The target is a bacterial ASCH domain-containing protein.

Target sequence: MRALSIMQPWAWLIVHGYKPVENRKWPTSFRGPFLVHAGQKFDQAGYDVVRECYPEIQLPAPSEFPKGGIVGVATITDCVTRMNSSWFYGPYGFLLEDARPLPLVQFRGQLSFFDVPDKCLADPRAAHLTESAEVF

Starting binder sequence: MKVKILVSIMNDDGSVAHIIISDGKVRPKNDNLPLEEYIKVGKKALEIYKELVKEGKIPPISSFSVKMKIKTKDGKVKEYNVHVRVFPDN

Predicted structure:
């Protein structure tokens, strides 16, 4: 299954349904469900901005964010260059739906989209039949 | 109504500079631009916001994107892609 590595706290905000867009400097033609991977790094300045500008969101303490693995699923429905949302700053936004947290699965991330074998997820029968390694 | 303004700048290297403006005070939130640029971009964003609201082009609580040009102290003009988000201030 395709995955995308996203720095905390942004991965958490996505999988808990607060952040409806992922900002990237590159566009994508990818559409469909993907695994949200949390990298090892933590954006402390971003965390502080979210606390100040979105006080209604009950964020975990910085040390409590799951890191270094798969933390949830979401669906990319579009790639836009304009969006009227406080979470969008572009230049490209991947529009997200159906976000859901998952228990952490330790997995090393990669740049851009990468493939996670189905054996890592809970259904190993599809791992060798999946064409998820194709590059577009 | 008093407002809090979040200004975000996407740099060419993919880093993001954040500014919070409240009570007219420009507050850089990270270290991804020189301080001069934070202050000039923040003040310009506030001016653009105030003008757009005064002209009735946006509501007071809104978000928008803008390209702006800032002349730095070395005399060069630098262009910024800026996203502005406005919140009520508690």
């Amino acid at each position: 299954m395709r995955a995308l590595s996203i720095m905390q706290p942004w991965a958490w905000l996505i999988v808990h349904g607060y952040k409806p867009v992922e900002n990237r400097k590159w566009p994508t033609s990818f559409r469909g469900p993907f695994l949200v991977h949390a990298g090892q790094k933590f954006d402390q300045a971003g965390y502080d901005v979210v606390r100040e500008c979105y006080p209604e969101i009950q964020l975990p303490a910085p040390s409590e964010f799951p890191k270094g693995g798969i933390v949830g699923v979401a669906t990319i429905t579009d790639c836009v260059t304009r969006m009227n949302s406080s979470w969008f700053y572009g230049p490209y936004g991947f529009l997200l739906e159906d976000a859901r947290p998952l228990p952490l699965v330790q997995f090393r991330g990669q740049l851009s989209f990468f493939d996670v074998p189905d054996k890592c997820l809970a259904d190993p029968r599809a791992a060798h039949l999946t064409e998820s390694a194709e590059v577009f | 109504m008093k407002v809090k303004i979040l200004v975000s700048i996407m740099n060419d290297d993919g880093s993001v500079a954040h500014i919070i403006i409240s009570d007219g005070k420009v507050r850089p939130k990270n270290d991804n631009l020189p301080l001069e640029e934070y202050i000039k971009v923040g003040k310009k964003a506030l001016e653009i916001y105030k003008e757009l609201v005064k002209e009735g082009k946006i509501p007071p609580i809104s978000s928008f994107s803008v390209k702006m040009k800032i002349k730095t102290k070395d005399g060069k003009v630098k262009e910024y892609n800026v996203h502005v988000r406005v919140f009520p201030d508690n």

All structures and outcomes below are computed predictions, plausible but untested by experiment.

## Variant 1

Problem: Does p.Gly14Glu in the starting binder, the first parent, favour binding or disfavour it?

Solution: It strongly disfavours predicted binding and is dropped. Gly14, in the binder's second strand, only grazes target Lys25. With glutamate, the binder cannot be placed reliably, so contacts do not explain the loss.

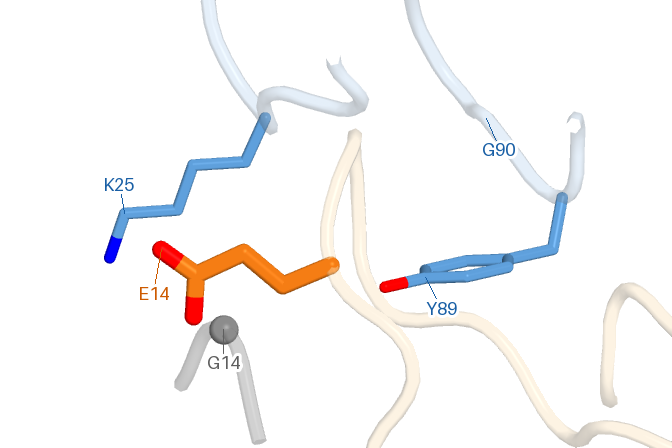
The p.Gly14Glu variant is laid onto the parent's pose, with the old residue gray, the new orange, and target Lys25, Tyr89 and Gly90 blue. These views use one predicted model apiece and draw its polar contacts as dashes; the text goes by what most predictions agree on, which may be fewer bonds.

## Variant 2

Problem: Does p.Gly14Asp make a better or a worse binder?

Solution: Neither; predicted binding stays comparable, and Gly14 remains. Unlike glycine, aspartate forms a salt bridge with target Lys25. Changes elsewhere may offset this, including a lost hydrogen bond from binder Ser63 to target Asn84.

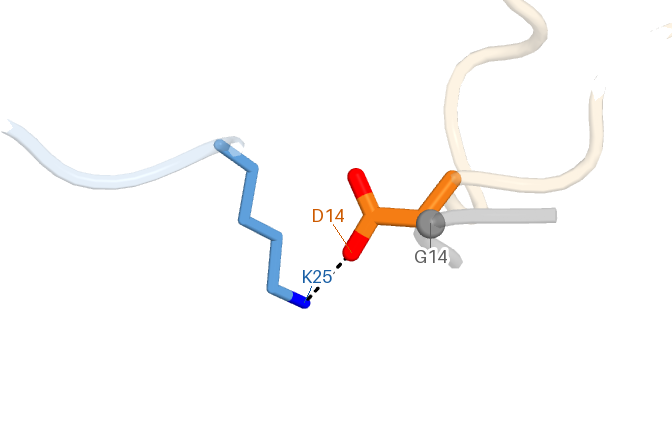
Mutation p.Gly14Asp is shown with target Lys25.

## Variant 3

Problem: Does p.Arg27His impair binding?

Solution: Yes, binding is predicted to suffer, so the parent stands. Arg27, in the binder's third strand, forms a salt bridge with target Glu52. The variant's pose is uncertain, but histidine, shorter and mostly neutral, probably cannot replace that pairing.

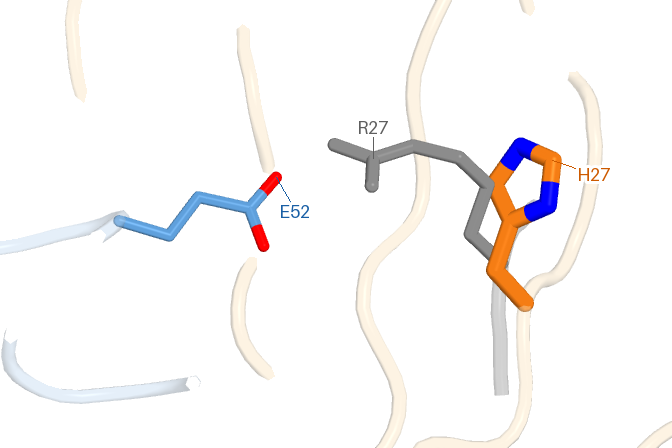
Mutation p.Arg27His is shown with target Glu52.

## Variant 4

Problem: Does p.Ile20Leu favour binding or disfavour it?

Solution: It disfavours modelled binding and is discarded. Ile20, in the binder's second strand, rests against target Glu52 and Cys53. Leucine yields no dependable complex; isoleucine's branching near the backbone may better suit both the strand and this surface.

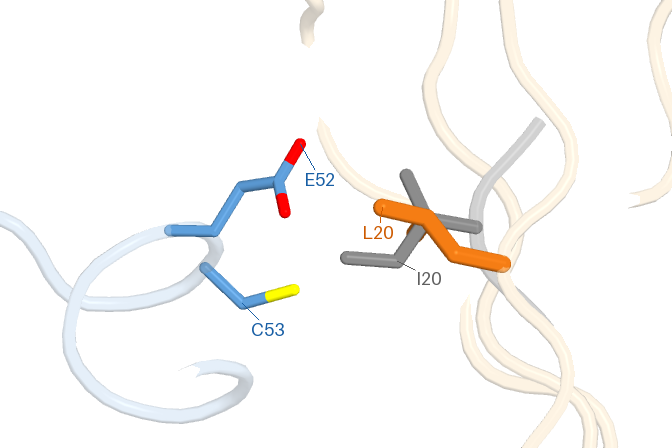
Mutation p.Ile20Leu is shown with target Glu52 and Cys53.

## Variant 5

Problem: Is the binder better or worse with p.His18Asn?

Solution: Worse, by prediction, so the parent is retained. His18, in the binder's second strand, lies against target Val49. Where the variant sits is unclear, but the smaller, polar asparagine presumably covers that hydrophobic side chain less well.

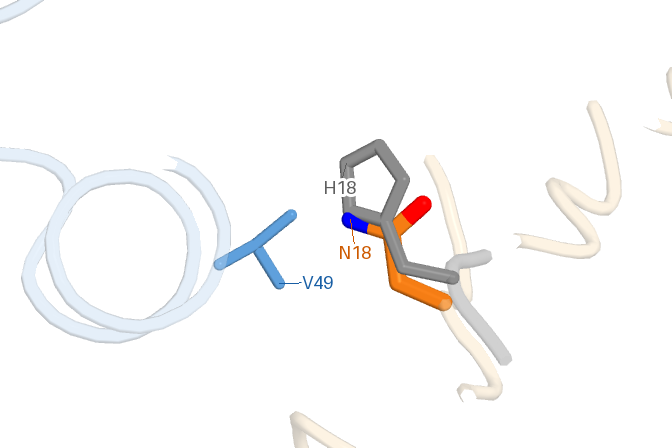
Mutation p.His18Asn is shown with target Val49.

## Variant 6

Problem: Does p.His18Tyr impair binding?

Solution: No, it improves predicted binding, and this variant becomes the parent. Tyrosine keeps histidine's contact with target Val49, extends over Ala45 and Gly46 on the same helix, and hydrogen-bonds to target Asp43. The larger ring and its hydroxyl apparently outweigh hydrogen bonds lost elsewhere, to target Ser85 and Ser86.

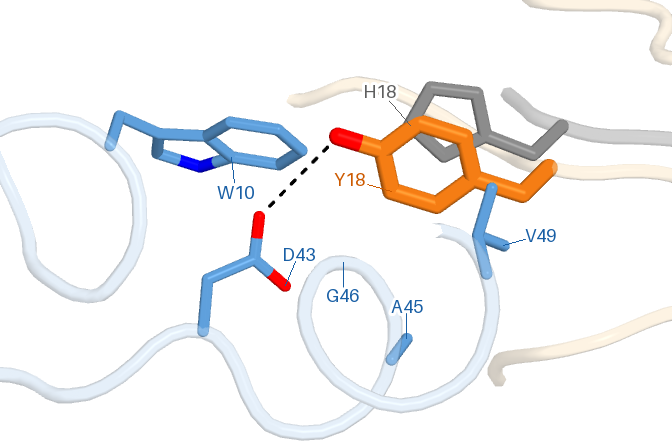
Mutation p.His18Tyr is shown with target Trp10, Asp43, Ala45, Gly46 and Val49.

## Variant 7

Problem: Does p.Tyr18Arg favour binding or disfavour it?

Solution: It greatly disfavours computed binding, and Tyr18 stays. No trustworthy pose emerges. Arginine could in principle pair with target Asp43, but its flexible, charged chain is probably a poor substitute for a ring lying across target Ala45, Gly46 and Val49.

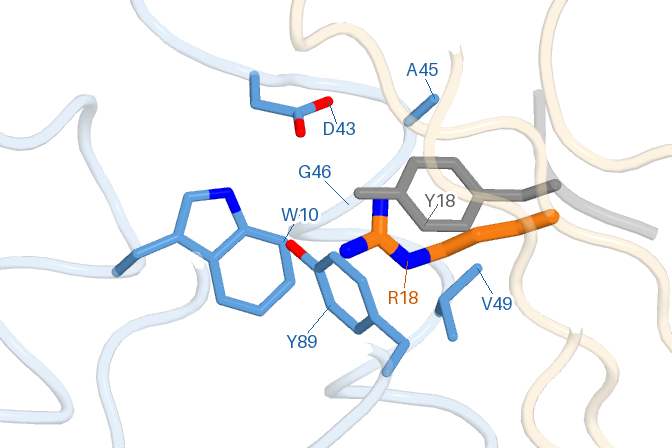
Mutation p.Tyr18Arg is shown with target residues including Asp43, Ala45, Gly46 and Val49.

## Variant 8

Problem: Does p.Lys29Glu make a better or a worse binder?

Solution: A far worse one is predicted, so the parent stands. Lys29, in a binder loop, touches target Val49 and forms a salt bridge with Glu52. Glutamate keeps the Val49 contact but brings a negative charge near Glu52, likely causing repulsion.

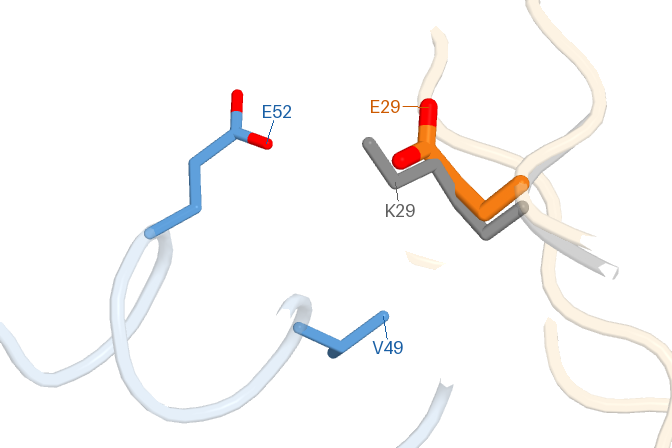
Mutation p.Lys29Glu is shown with target Val49 and Glu52.

## Variant 9

Problem: Does p.Leu6Tyr impair binding?

Solution: Yes, predicted binding is severely impaired, and the mutation is dropped. Leu6, in the binder's first strand, nestles against target Val49 and Cys53. Tyrosine leaves the binder's placement unresolved, perhaps because its ring is too bulky here.

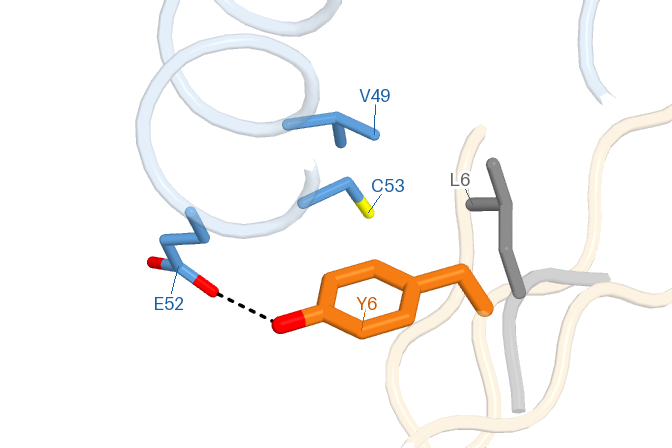
Mutation p.Leu6Tyr is shown with target Val49, Glu52 and Cys53.

## Variant 10

Problem: Does p.Leu6Ile favour binding or disfavour it?

Solution: It sharply disfavours modelled binding, so Leu6 remains. Isoleucine still touches target Val49 and Cys53, leaving the loss unexplained by contacts. Together with the tyrosine result, this suggests that leucine's particular shape matters.

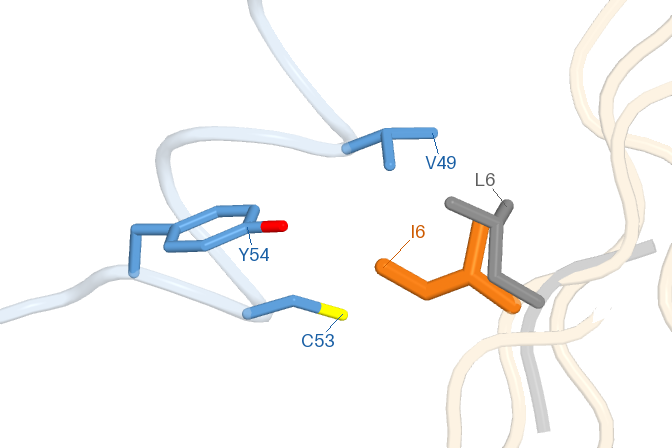
Mutation p.Leu6Ile is shown with target Val49, Cys53 and Tyr54.

## Variant 11

Problem: Would you judge the binder better or worse with p.Lys29Met?

Solution: Better, by prediction, and this is the new parent. Methionine gives up the salt bridge to target Glu52 while staying against Val49. Lysine and glutamate also touch that valine, so the advantage may lie in covering it with an uncharged, hydrophobic chain that sheds water more easily.

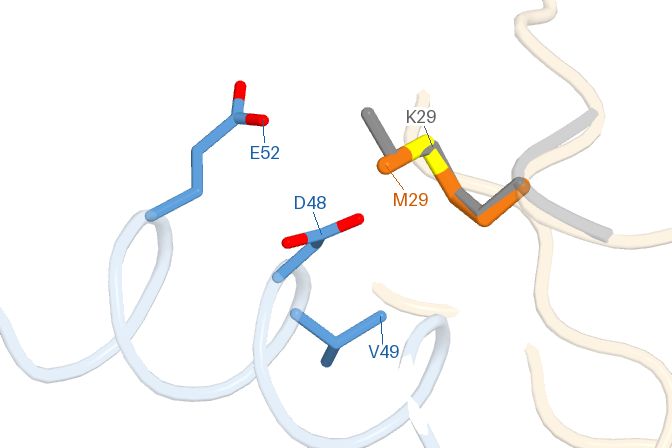
Mutation p.Lys29Met is shown with target Asp48, Val49 and Glu52.

## Variant 12

Problem: Does p.His83Gln impair binding?

Solution: No; predicted binding is essentially intact, though the parent keeps His83. This histidine, in the binder's fifth strand, touches target Phe88 and Tyr89 and hydrogen-bonds to the Phe88 backbone. Glutamine retains only the Tyr89 contact, suggesting the others contribute little.

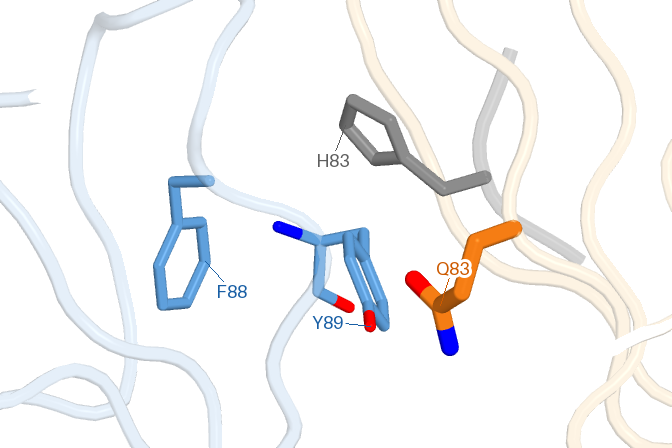
Mutation p.His83Gln is shown with target Phe88 and Tyr89.

## Variant 13

Problem: Does p.Phe87Glu favour binding or disfavour it?

Solution: It heavily disfavours computed binding and is discarded. Phe87, in the binder's fifth strand, leans on target Cys53 and Tyr54. The variant has no reliable pose, plausibly because a carboxylate is costly to bury against this largely nonpolar patch.

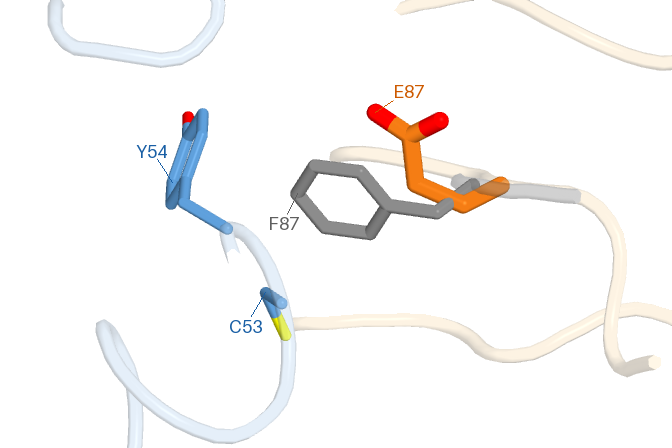
Mutation p.Phe87Glu is shown with target Cys53 and Tyr54.

## Variant 14

Problem: Does p.Arg85Ala make a better or a worse binder?

Solution: A far better one is predicted, and it becomes the parent. Arg85, in the binder's fifth strand, touches target Ser86 and hydrogen-bonds to its backbone; alanine keeps only the packing. Elsewhere, binder Ser8 gains contact with target Tyr89, and binder Met10 with target Asn23 and Arg24, while binder Asn11 loses a backbone hydrogen bond to target Lys25. Removing the long side chain may let the sheet settle more snugly.

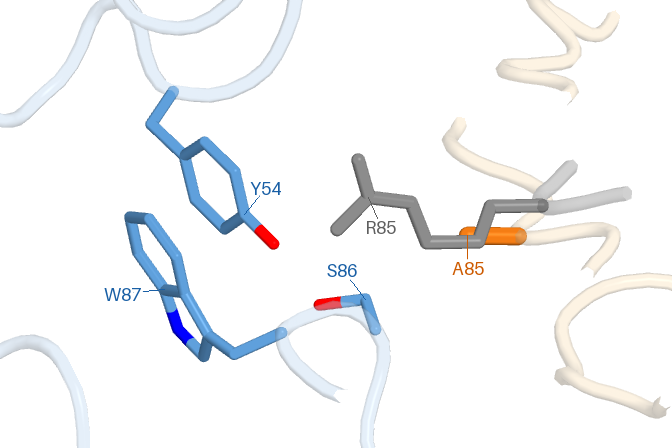
Mutation p.Arg85Ala is shown with target Tyr54, Ser86 and Trp87.

## Variant 15

Problem: Does p.Phe87Ala impair binding?

Solution: Yes, predicted binding falls steeply, so Phe87 stays. Its ring spans target Cys53, Tyr54 and Ser86, whereas alanine makes no lasting contact. Binder Leu6 and Met10 also lose touch with target Cys53 and Pro91, respectively. As with glutamate, the missing hydrophobic ring seems responsible.

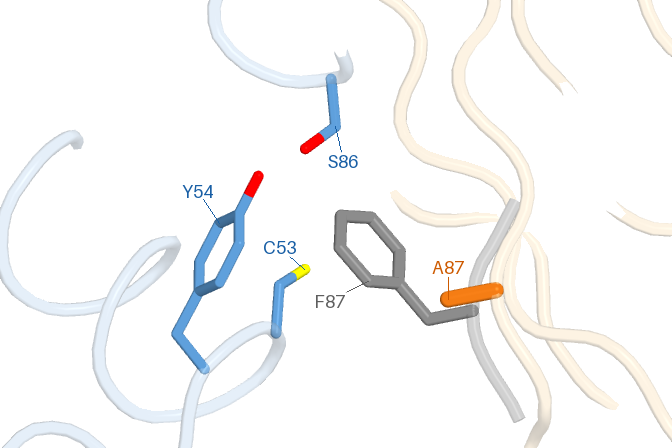
Mutation p.Phe87Ala is shown with target Cys53, Tyr54 and Ser86.

## Variant 16

Problem: Does p.Ser63Val favour binding or disfavour it?

Solution: Neither, the prediction suggests, and Ser63 is retained. This serine, in the binder's fourth strand, hydrogen-bonds to target Asn84 and the Ser85 backbone. Valine instead rests along the target loop from Asn84 to Ser86, apparently an even trade.

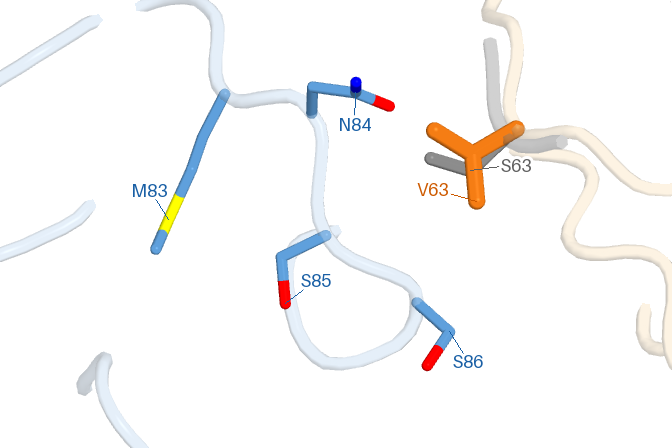
Mutation p.Ser63Val is shown with target Met83, Asn84, Ser85 and Ser86.

## Variant 17

Problem: Does p.Asn11Leu impair binding?

Solution: No; modelled binding is about the same, and the parent stands. At this position in the binder's first strand, both residues merely brush target Lys25, so the added hydrophobicity probably has little to act on.

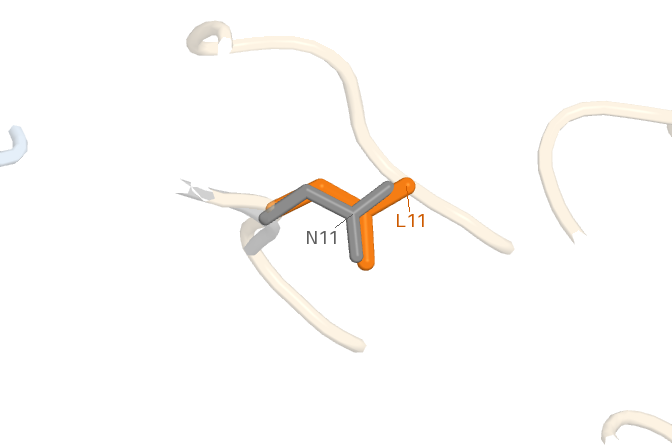
Mutation p.Asn11Leu is shown with no target residue near enough to draw.

## The resulting design

The best design overall carries p.His18Tyr/p.Lys29Met/p.Arg85Ala. It is predicted to bind far better than the starting binder, with a confidently modelled interface.

Final sequence: MKVKILVSIMNDDGSVAYIIISDGKVRPMNDNLPLEEYIKVGKKALEIYKELVKEGKIPPISSFSVKMKIKTKDGKVKEYNVHVAVFPDN

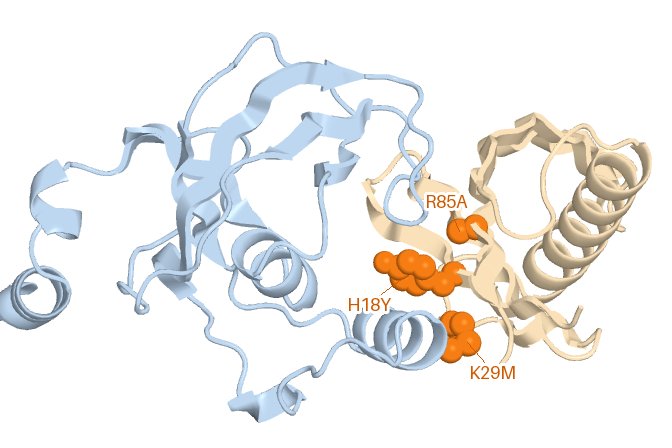
The whole final complex has the target in pale blue, the binder in pale orange, and side chains differing from the start as orange spheres.

## What this target wants

Along the target helix bearing Val49 and Cys53, the predictions favour well-fitted hydrophobic side chains: binder Leu6, Ile20, Met29 and Phe87. They also favour binder Tyr18, which covers the helix while hydrogen-bonding to target Asp43, and binder Arg27, which pairs with target Glu52. Opposite target Ser86, a small alanine at binder position 85 is much preferred to arginine. Binder Ser8, Met10 and Val16 contact target Tyr89, though no variant tests them. Binder positions 11, 63 and 83 tolerate the mutations tried.

The predictions argue against glutamate at binder positions 14, 29 and 87, removing the ring at 18 or 87, histidine at 27, and tyrosine at 6. Even exchanging leucine and isoleucine at 6 or 20 weakens predicted binding, so shape appears to matter alongside hydrophobicity.